Design review of a minibinder against an Aminobacter methylase

A tryptophan on a target helix, with leucine and methionine beside it and charged side chains nearby, is the most distinctive residue of this site. The target is an Aminobacter methylase involved in ubiquinone/menaquinone biosynthesis, possibly one domain of the full protein, and the binder is a helical protein of 70 residues. All structures and binding outcomes here are computed predictions, not measurements.

Target sequence: MTAEHEHGAEDHVARNYDHIADRYAVHFCDELERKAFDRLMLDWLVDRTRSGTLCDLGCGPGHVAAYLARRASSVVGIDISPRMVAGARGRYRGITFQQGNMLDLDGVLEATFAGISCFYSIVHLRRDQLRDAFREMHRVLTPQGWLLLAFHVGEERCHVREFLGRTVDLDFQFFLPGEICKALEKAGFTVREALLREPYAGAEVETQRSYIWAQRA

Starting binder: MKLDELLEKAAEIIVEEFDDNETDSEETMEKFFKKIYKKFDEEDLKEFNYSTIRFVLKIFFEKFKEIKRK

Predicted structure:
């Protein structure tokens, strides 16, 4: 009956993305070709961290991890969906992909990654889960390591029953940059930049986007 | 203007406007960015707020300085 409060929610998100993993990959695997600002941010992350391992947290079909791996010496992709991980492994054989939960990165040692990209992956977190997620990101970053976090700007929680032409049961939570910055600081990060951009017309959902550069001091 | 074209324009302007003898200080960097920012018209700037454009210019400027130091 109970006990599975935290487990059930995580399993629920994973099952929904397992259900749509192949369709998601077809739809999004080439998205970075049309997102020059996202490419610029990822390039800068590589430039600031190129001597260490990068983690793409919430990697989905693996295309962001693959982009990083073009210039980074070592990249790991982590996603909660086993089907996403399996698909990413098949598409990008030179990159390590593993199943994992950003709320508890069991099996990842402290100070493992020089940098983390976390692109649009916090959307399924509740506000009361931000602390745990950001503390795990902080724990697994090396001292002076960088977090590049990209997310949808808003206050709404939207229940989504259809995604990519498939029936799903997912909640999408949007966040204001100010509340994310505060949560990052409480988790031990120093916030260095908080950026905004408008959506690319015709290429993505019409939400304002925020990018936060945070550092483990 | 598409974002890709804007970024290429920014890079071209930085290459054209950078003085080889220019010293790096916070003050000279800001004056340089203001000079470059004026070269973007209203249509170029419609989709981007100022802080985002300034950060993009900062990235390209740091990359350009790395090349210059060879």
């Amino acid at each position: 009956m109970t006990a599975e409060h935290e487990h059930g929610a995580e399993d629920h998100v994973a099952r929904n993305y397992d259900h749509i993993a192949d369709r998601y990959a077809v739809h999004f695997c080439d998205e970075l070709e049309r997102k020059a600002f996202d490419r610029l941010m990822l390039d800068w992350l590589v430039d600031r961290t190129r001597s260490g391992t990068l983690c793409d947290l919430g990697c989905g079909p693996g295309h962001v991890a693959a982009y990083l791996a073009r210039r980074a010496s070592s990249v790991v992709g982590i996603d909660i969906s086993p089907r996403m991980v399996a698909g990413a492994r098949g598409r990008y054989r030179g990159i390590t992909f593993q199943q994992g939960n950003m709320l508890d990165l069991d099996g990842v040692l402290e100070a493992t990654f020089a940098g983390i990209s976390c692109f649009y992956s916090i959307v399924h977190l509740r506000r009361d889960q931000l602390r745990d997620a950001f503390r795990e990101m902080h724990r697994v970053l090396t001292p002076q390591g960088w977090l590049l976090l990209a997310f949808h700007v808003g206050e709404e929680r939207c229940h989504v029953r259809e995604f990519l032409g498939r029936t799903v049961d997912l909640d999408f939570q949007f966040f204001l940059p100010g509340e994310i910055c505060k949560a990052l600081e409480k988790a031990g990060f120093t916030v260095r930049e908080a950026l905004l951009r408008e959506p690319y017309a015709g290429a993505e959902v019409e939400t304002q986007r925020s990018y936060i550069w945070a550092q483990r001091a | 203007m598409k974002l890709d074209e804007l970024l290429e324009k920014a890079a071209e302007i930085i290459v054209e406007e950078f003085d080889d003898n220019e010293t790096d200080s916070e003050e000279t960097m800001e004056k340089f960015f203001k000079k470059i920012y004026k070269k973007f018209d209203e249509e170029d700037l419609k989709e981007f707020n100022y802080s985002t454009i300034r950060f993009v210019l900062k990235i390209f400027f740091e990359k350009f300085k790395e090349i210059k130091r060879k």

At the start, the binder's fourth helix lies across the target's Phe37, Leu40, Met41 and Trp44 and reaches the strand residues Glu193, Leu195, Leu196 and Trp213. Its first helix sits against the target's Ala36, Phe37 and Tyr200. All substitutions are in the binder, and each trial builds on the running best, initially the starting design.

Trial 1. The substitutions p.Glu26Asp and p.Lys31Glu alter the second helix, where neither original residue holds a lasting contact with the target. Predicted binding is essentially preserved, and the running best stays. The new side chains also make no lasting contact, which probably explains the indifference. The salt bridge from binder Lys58 to target Glu193 disappears at no evident cost.

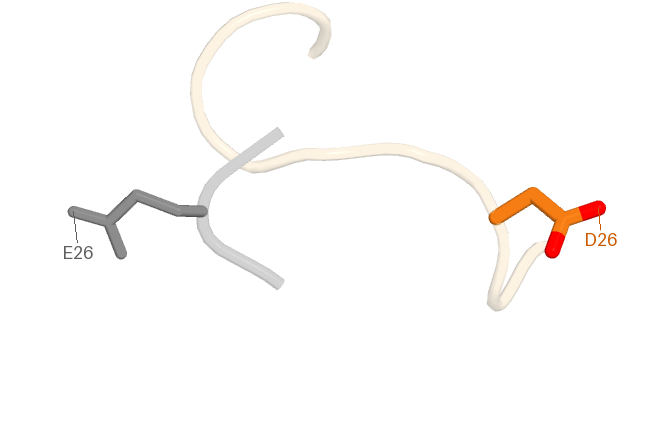
The site of p.Glu26Asp, with the old binder overlaid on the new pose and no target residue near enough to draw; close-ups show old side chains in gray, new ones in orange and target residues in blue. Here and below, any dashes link polar atoms that lie close in one sampled model; only those that persist from model to model count as bonds in the text.

Trial 2. The pair p.Phe55Leu and p.Ile59Thr changes the fourth helix. Phe55 fills a pocket formed by the target's Met41, Trp44, Glu193, Leu195 and Trp213, while Ile59 rests against its Leu40 and Trp44. Following these changes, the modelled complex is less stable. The binder cannot be placed reliably, so new contacts are unknown. Shrinking both side chains and making one polar plausibly weakens the hydrophobic contact.

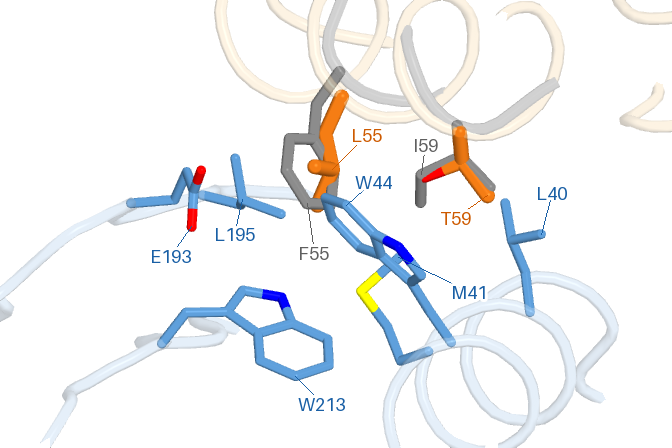
The substitutions p.Phe55Leu and p.Ile59Thr with target Leu40, Met41, Trp44, Glu193, Leu195 and Trp213.

Trial 3. Here p.Phe55Leu replaces the same pocket residue, and p.Glu66Ile replaces a glutamate that forms a salt bridge with target Arg48. The predicted affinity trails that of the running best, again without a dependable binding position. Leucine at 55 is common to both setbacks and may fit the pocket poorly, though the loss of the salt bridge could contribute.

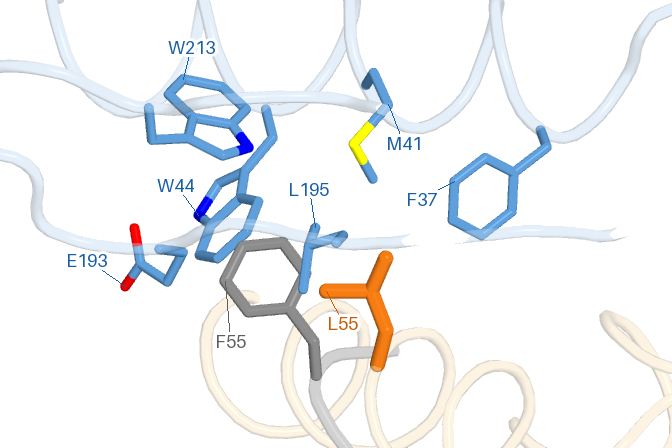
The substitution p.Phe55Leu with target Phe37, Met41, Trp44, Glu193, Leu195 and Trp213.

Trial 4. The substitutions p.Glu47Gln and p.Glu62Val remove acidic groups. Binder Glu47, in the third helix, grazes target Glu198, and Glu62, in the fourth, lies against target Trp44. Once both are made, the binder is expected to grip the target far more tightly, and this becomes the running best. Gln47 and Val62 keep the same partners. Valine likely suits the indole ring better than a carboxylate does, and glutamine may relieve repulsion from Glu198, but the two effects cannot be separated. Binder Leu3 also trades target Ala36 for Arg197, binder Asn49 reaches target Leu196, and the Lys58 salt bridge lapses.

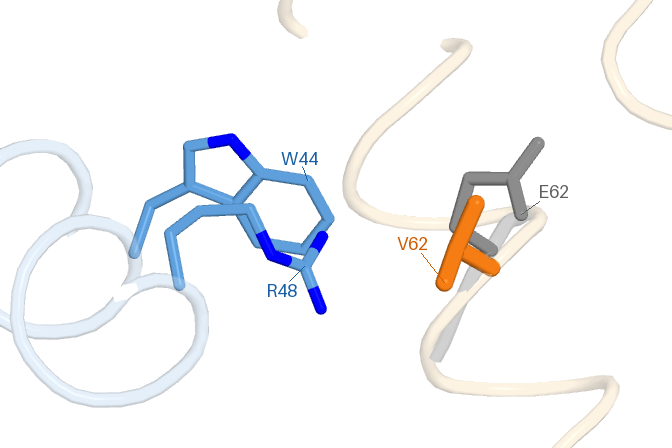
The substitution p.Glu62Val with target Trp44 and Arg48.

Trial 5. The pair p.Phe60Ile and p.Lys63Ala alters the fourth helix, where Phe60 touches target Leu40 and Lys63 pairs with target Asp47, close to the positive Arg71. The resulting complex is predicted to be looser than with the running best. Neither new residue keeps a stable contact, and the binder settles in a different position. Losing both a hydrophobic contact and a salt bridge probably outweighs any relief from Arg71.

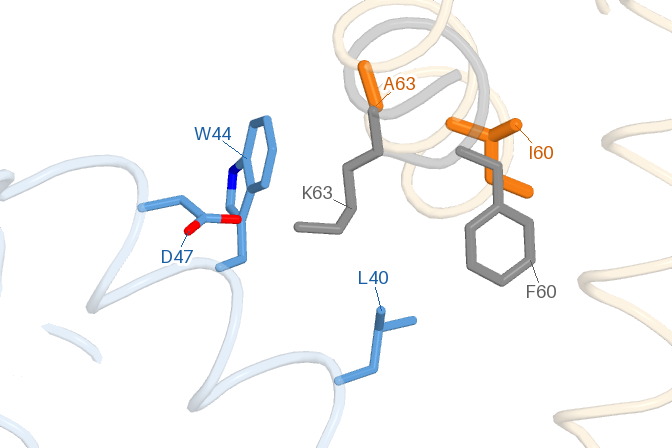
The substitutions p.Lys63Ala and p.Phe60Ile with target Leu40, Trp44 and Asp47.

Trial 6. With p.Phe55Leu and p.Ile59Phe, the aromatic ring moves from the pocket position to the one facing target Leu40 and Trp44. The prediction is greatly impaired binding, with no trustworthy arrangement of the complex. A ring one turn along the helix apparently does not compensate for leucine at 55, and may itself crowd Trp44.

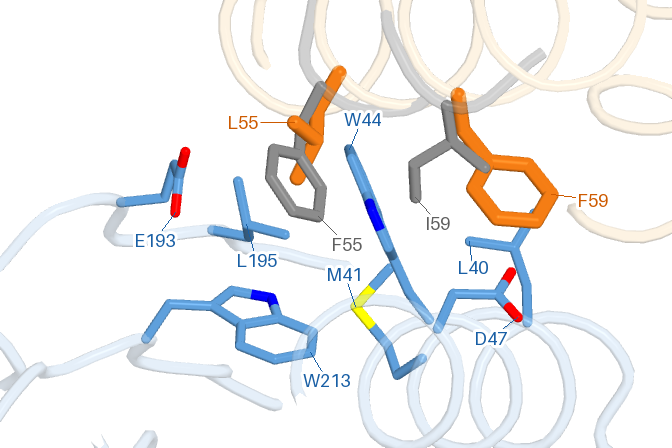
The substitutions p.Phe55Leu and p.Ile59Phe with target Leu40, Met41, Trp44, Asp47, Glu193, Leu195 and Trp213.

Trial 7. The substitution p.Phe55Val in the pocket accompanies p.Thr52Arg. Thr52, in the same helix, touches target Phe37 and hydrogen-bonds to the backbone of target Leu196. Predicted binding is severely impaired, and the binder's placement is uncertain. Arginine is probably too long to reproduce threonine's close backbone bond, and valine may underfill the pocket. Either could be responsible.

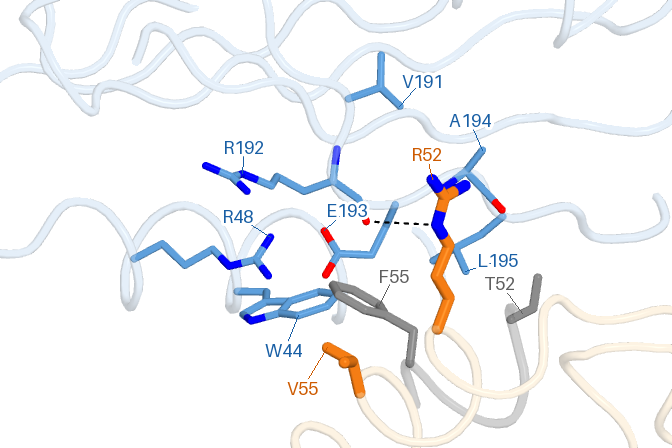
The substitutions p.Phe55Val and p.Thr52Arg with target Trp44, Arg48 and the stretch from Val191 to Leu195.

Trial 8. The pair p.Ile36Val and p.Asn49Ser shortens a second-helix residue with no lasting target contact and a loop residue resting on target Leu196. The modelled complex is less stable than with the running best. Ser49 loses that contact, and Val36 makes none. The lost contact may matter, though valine could also loosen the binder's own packing.

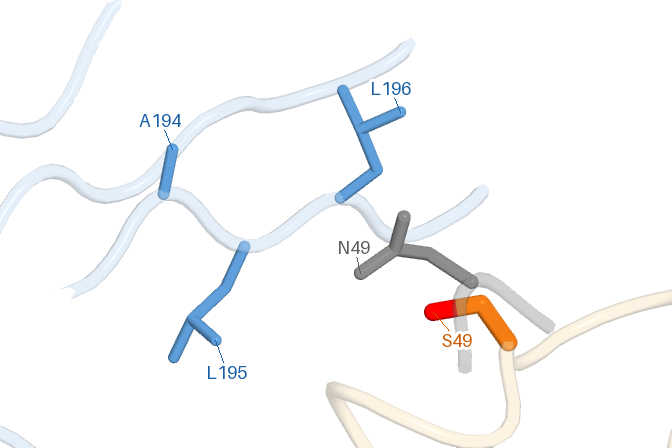
The substitution p.Asn49Ser with target Ala194, Leu195 and Leu196.

Trial 9. The substitutions p.Ser51Ala and p.Phe55Ile change a fourth-helix serine that brushes target Ala194 and Leu195, together with the pocket phenylalanine. The predicted affinity exceeds that of the running best, and both are carried forward. Ala51 stays in light contact. Ile55 keeps target Glu193, Leu195 and Trp213 but no longer reaches Met41 or Trp44. Binder Asn49 now bonds to the backbone of target Ala194 and touches Leu195, while Gln47 closes on target Glu198. Alanine may steady the helix and favor this approach to the strand. A ring at 55 is evidently dispensable here, although the contacts do not explain why isoleucine fares better than leucine did.

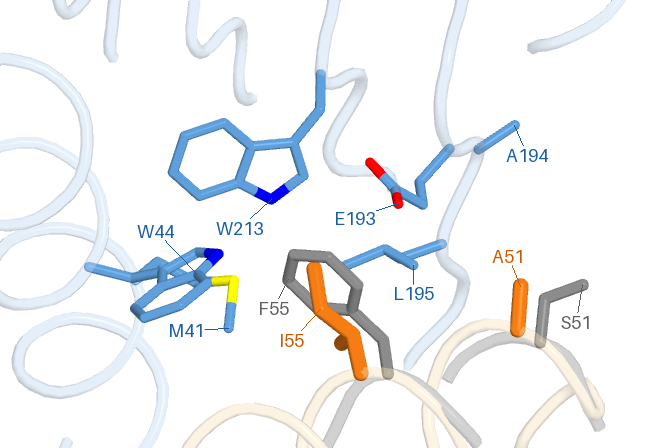
The substitutions p.Phe55Ile and p.Ser51Ala with target Met41, Trp44, Glu193, Ala194, Leu195 and Trp213.

Trial 10. The pair p.Gln47Arg and p.Phe60Val replaces the residues lying against target Glu198 and Leu40, respectively. The binder is expected to grip far more loosely than the running best does. Arg47 only skims target Leu196 through Pro199, forming no salt bridge with Glu198, and Val60 loses Leu40. The first helix also lets go of target Arg197 and Tyr200. Valine, like isoleucine earlier, seems too short at 60, though arginine may share the blame.

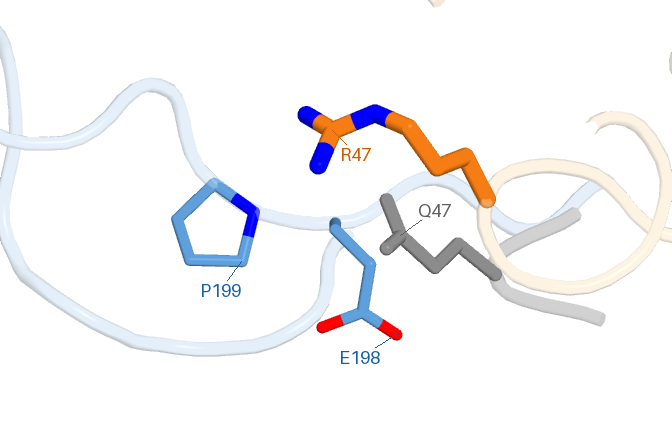
The substitution p.Gln47Arg with target Glu198 and Pro199.

Trial 11. The substitutions p.Leu7Ile and p.Phe60Met involve a first-helix leucine touching target Ala36 and Phe37, and the ring beside target Leu40. The complex is predicted to be much looser than with the running best. Ile7 retains only Ala36, Met60 scarcely reaches Leu40, and the hydrogen bond from binder Asp4 to target Tyr200 is lost. Both replacements are hydrophobic, so shape and reach are the likely problem.

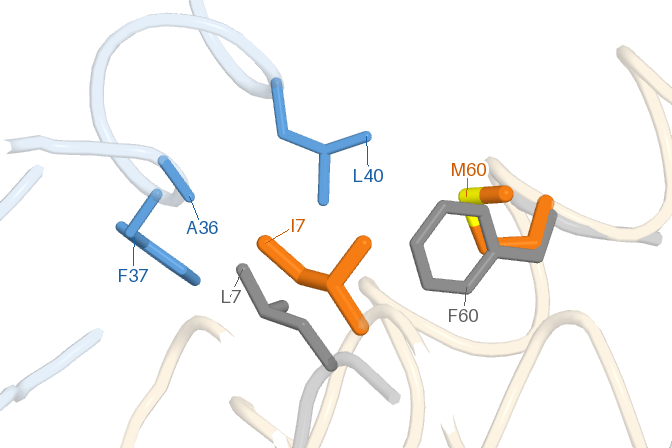
The substitutions p.Leu7Ile and p.Phe60Met with target Ala36, Phe37 and Leu40.

Trial 12. Here p.Phe48Leu changes a loop residue that only grazes target Leu196, and p.Ile55Phe restores the ring where isoleucine touches target Glu193, Leu195 and Trp213. The prediction is improved binding, making this the running best. Leu48 settles against target Phe37 and Arg197, and Phe55 regains Met41 and Trp44. Binder Asp4 adds a bond to the backbone of target Ala36, while Asn49 loses its bond to target Ala194. Fuller packing at both substituted sites probably helps, but neither is tested alone.

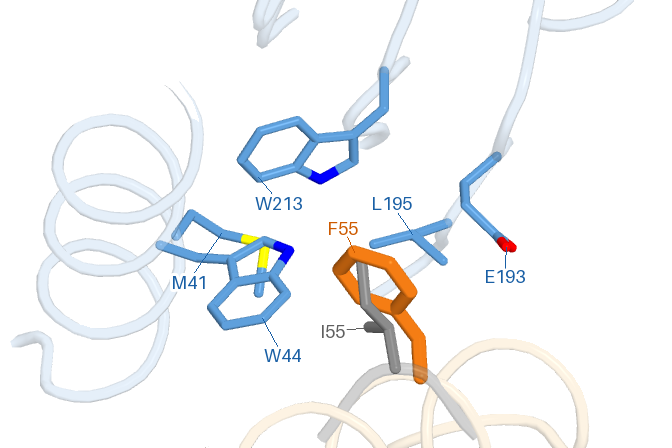
The substitution p.Ile55Phe with target Met41, Trp44, Glu193, Leu195 and Trp213.

Trial 13. The pair p.Phe60Leu and p.Val62Glu alters the contacts with target Leu40 and Trp44, respectively. Predicted binding is impaired. Both new residues keep those partners, while binder Lys63 switches its salt bridge from target Asp47 to Asp43. Returning a carboxylate to the tryptophan may be costly, in keeping with trial 4, but the smaller side chain at 60 could also account for the decline.

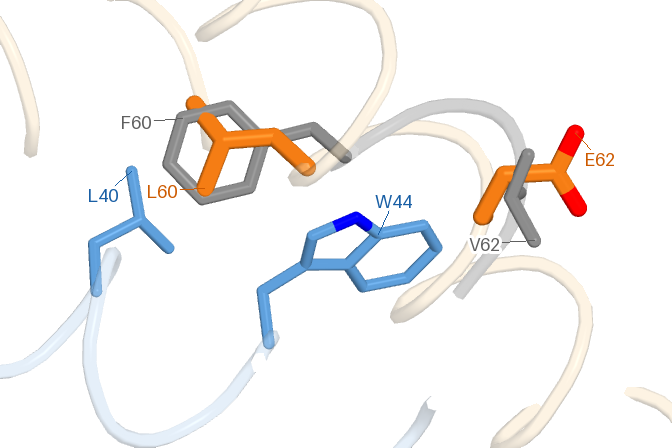
The substitutions p.Val62Glu and p.Phe60Leu with target Leu40 and Trp44.

Trial 14. The substitutions p.Asp4Asn and p.Asn49Ser change polar residues. Asp4 touches and hydrogen-bonds to target Tyr200 and Ala36, the latter through its backbone, while Asn49 now only brushes target Leu196. The modelled complex is about equally stable, and the running best stays. Asn4 keeps those bonds and adds one to the backbone of target Arg34, suggesting that hydrogen bonding matters more here than charge. Ser49 still brushes Leu196, and there may be less contact to lose than in trial 8.

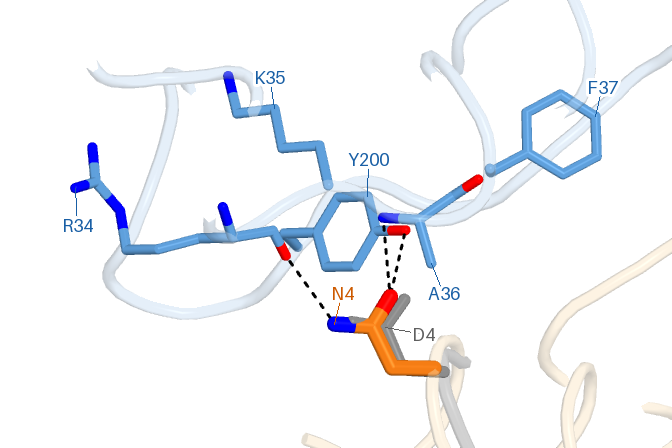
The substitution p.Asp4Asn with target Arg34, Lys35, Ala36, Phe37 and Tyr200.

Trial 15. The pair p.Thr52Ala and p.Glu66Arg changes both ends of the fourth helix's binding face. Thr52 touches target Phe37 and Leu195 and bonds to the Leu196 backbone, whereas Glu66 no longer has a lasting target contact. The predicted affinity falls far below that of the running best, and no reliable placement emerges. Losing threonine's hydroxyl is a likely cause, consistent with trial 7, although Arg66 might also repel target Arg48.

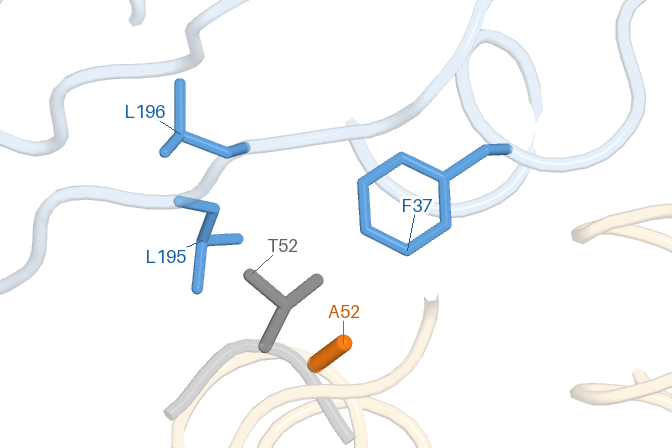
The substitution p.Thr52Ala with target Phe37, Leu195 and Leu196.

The best design overall comes from trial 12 and carries p.Glu47Gln, p.Phe48Leu, p.Ser51Ala and p.Glu62Val. It is predicted to bind far better than the starting design, with a confidently modelled interface.

Final binder: MKLDELLEKAAEIIVEEFDDNETDSEETMEKFFKKIYKKFDEEDLKQLNYATIRFVLKIFFVKFKEIKRK

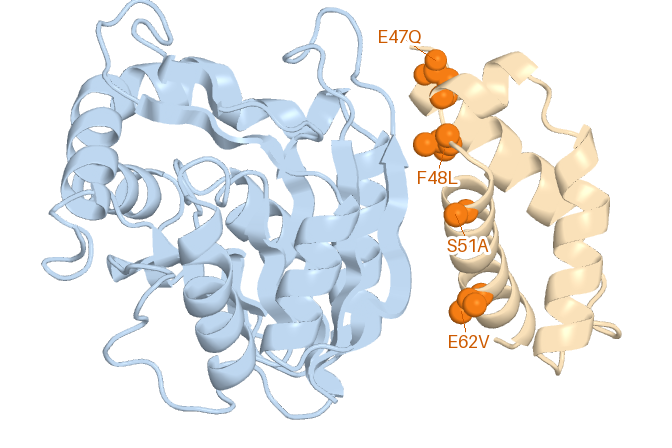
The final complex, with the target in pale blue, the binder in pale orange and side chains that differ from the start as orange spheres.

The predictions favor a hydrophobic helix face over the target's Leu40 and Trp44. On the binder, this means phenylalanine at 55 in the pocket by target Leu195 and Trp213, with isoleucine a workable alternative alongside Ala51. It also means Val56, Ile59 and a full-sized Phe60 over target Leu40, and nonpolar Val62 against target Trp44. Binder Leu3, Leu7 and Leu48 extend the packing across target Ala36, Phe37, Arg197 and Tyr200.

Around that core, the predictions favor binder Thr52 bonding to the target's Leu196 backbone, neutral Gln47 beside target Glu198, aspartate or asparagine at 4 for target Tyr200, and Lys63 opposite target Asp47. They disfavor replacing Thr52, leucine or valine at 55, smaller side chains at 60, a charge at 47 and glutamate at 62. Because every trial pairs its substitutions, these preferences remain inferences, best supported where a pattern recurs, as at 52, 55 and 60.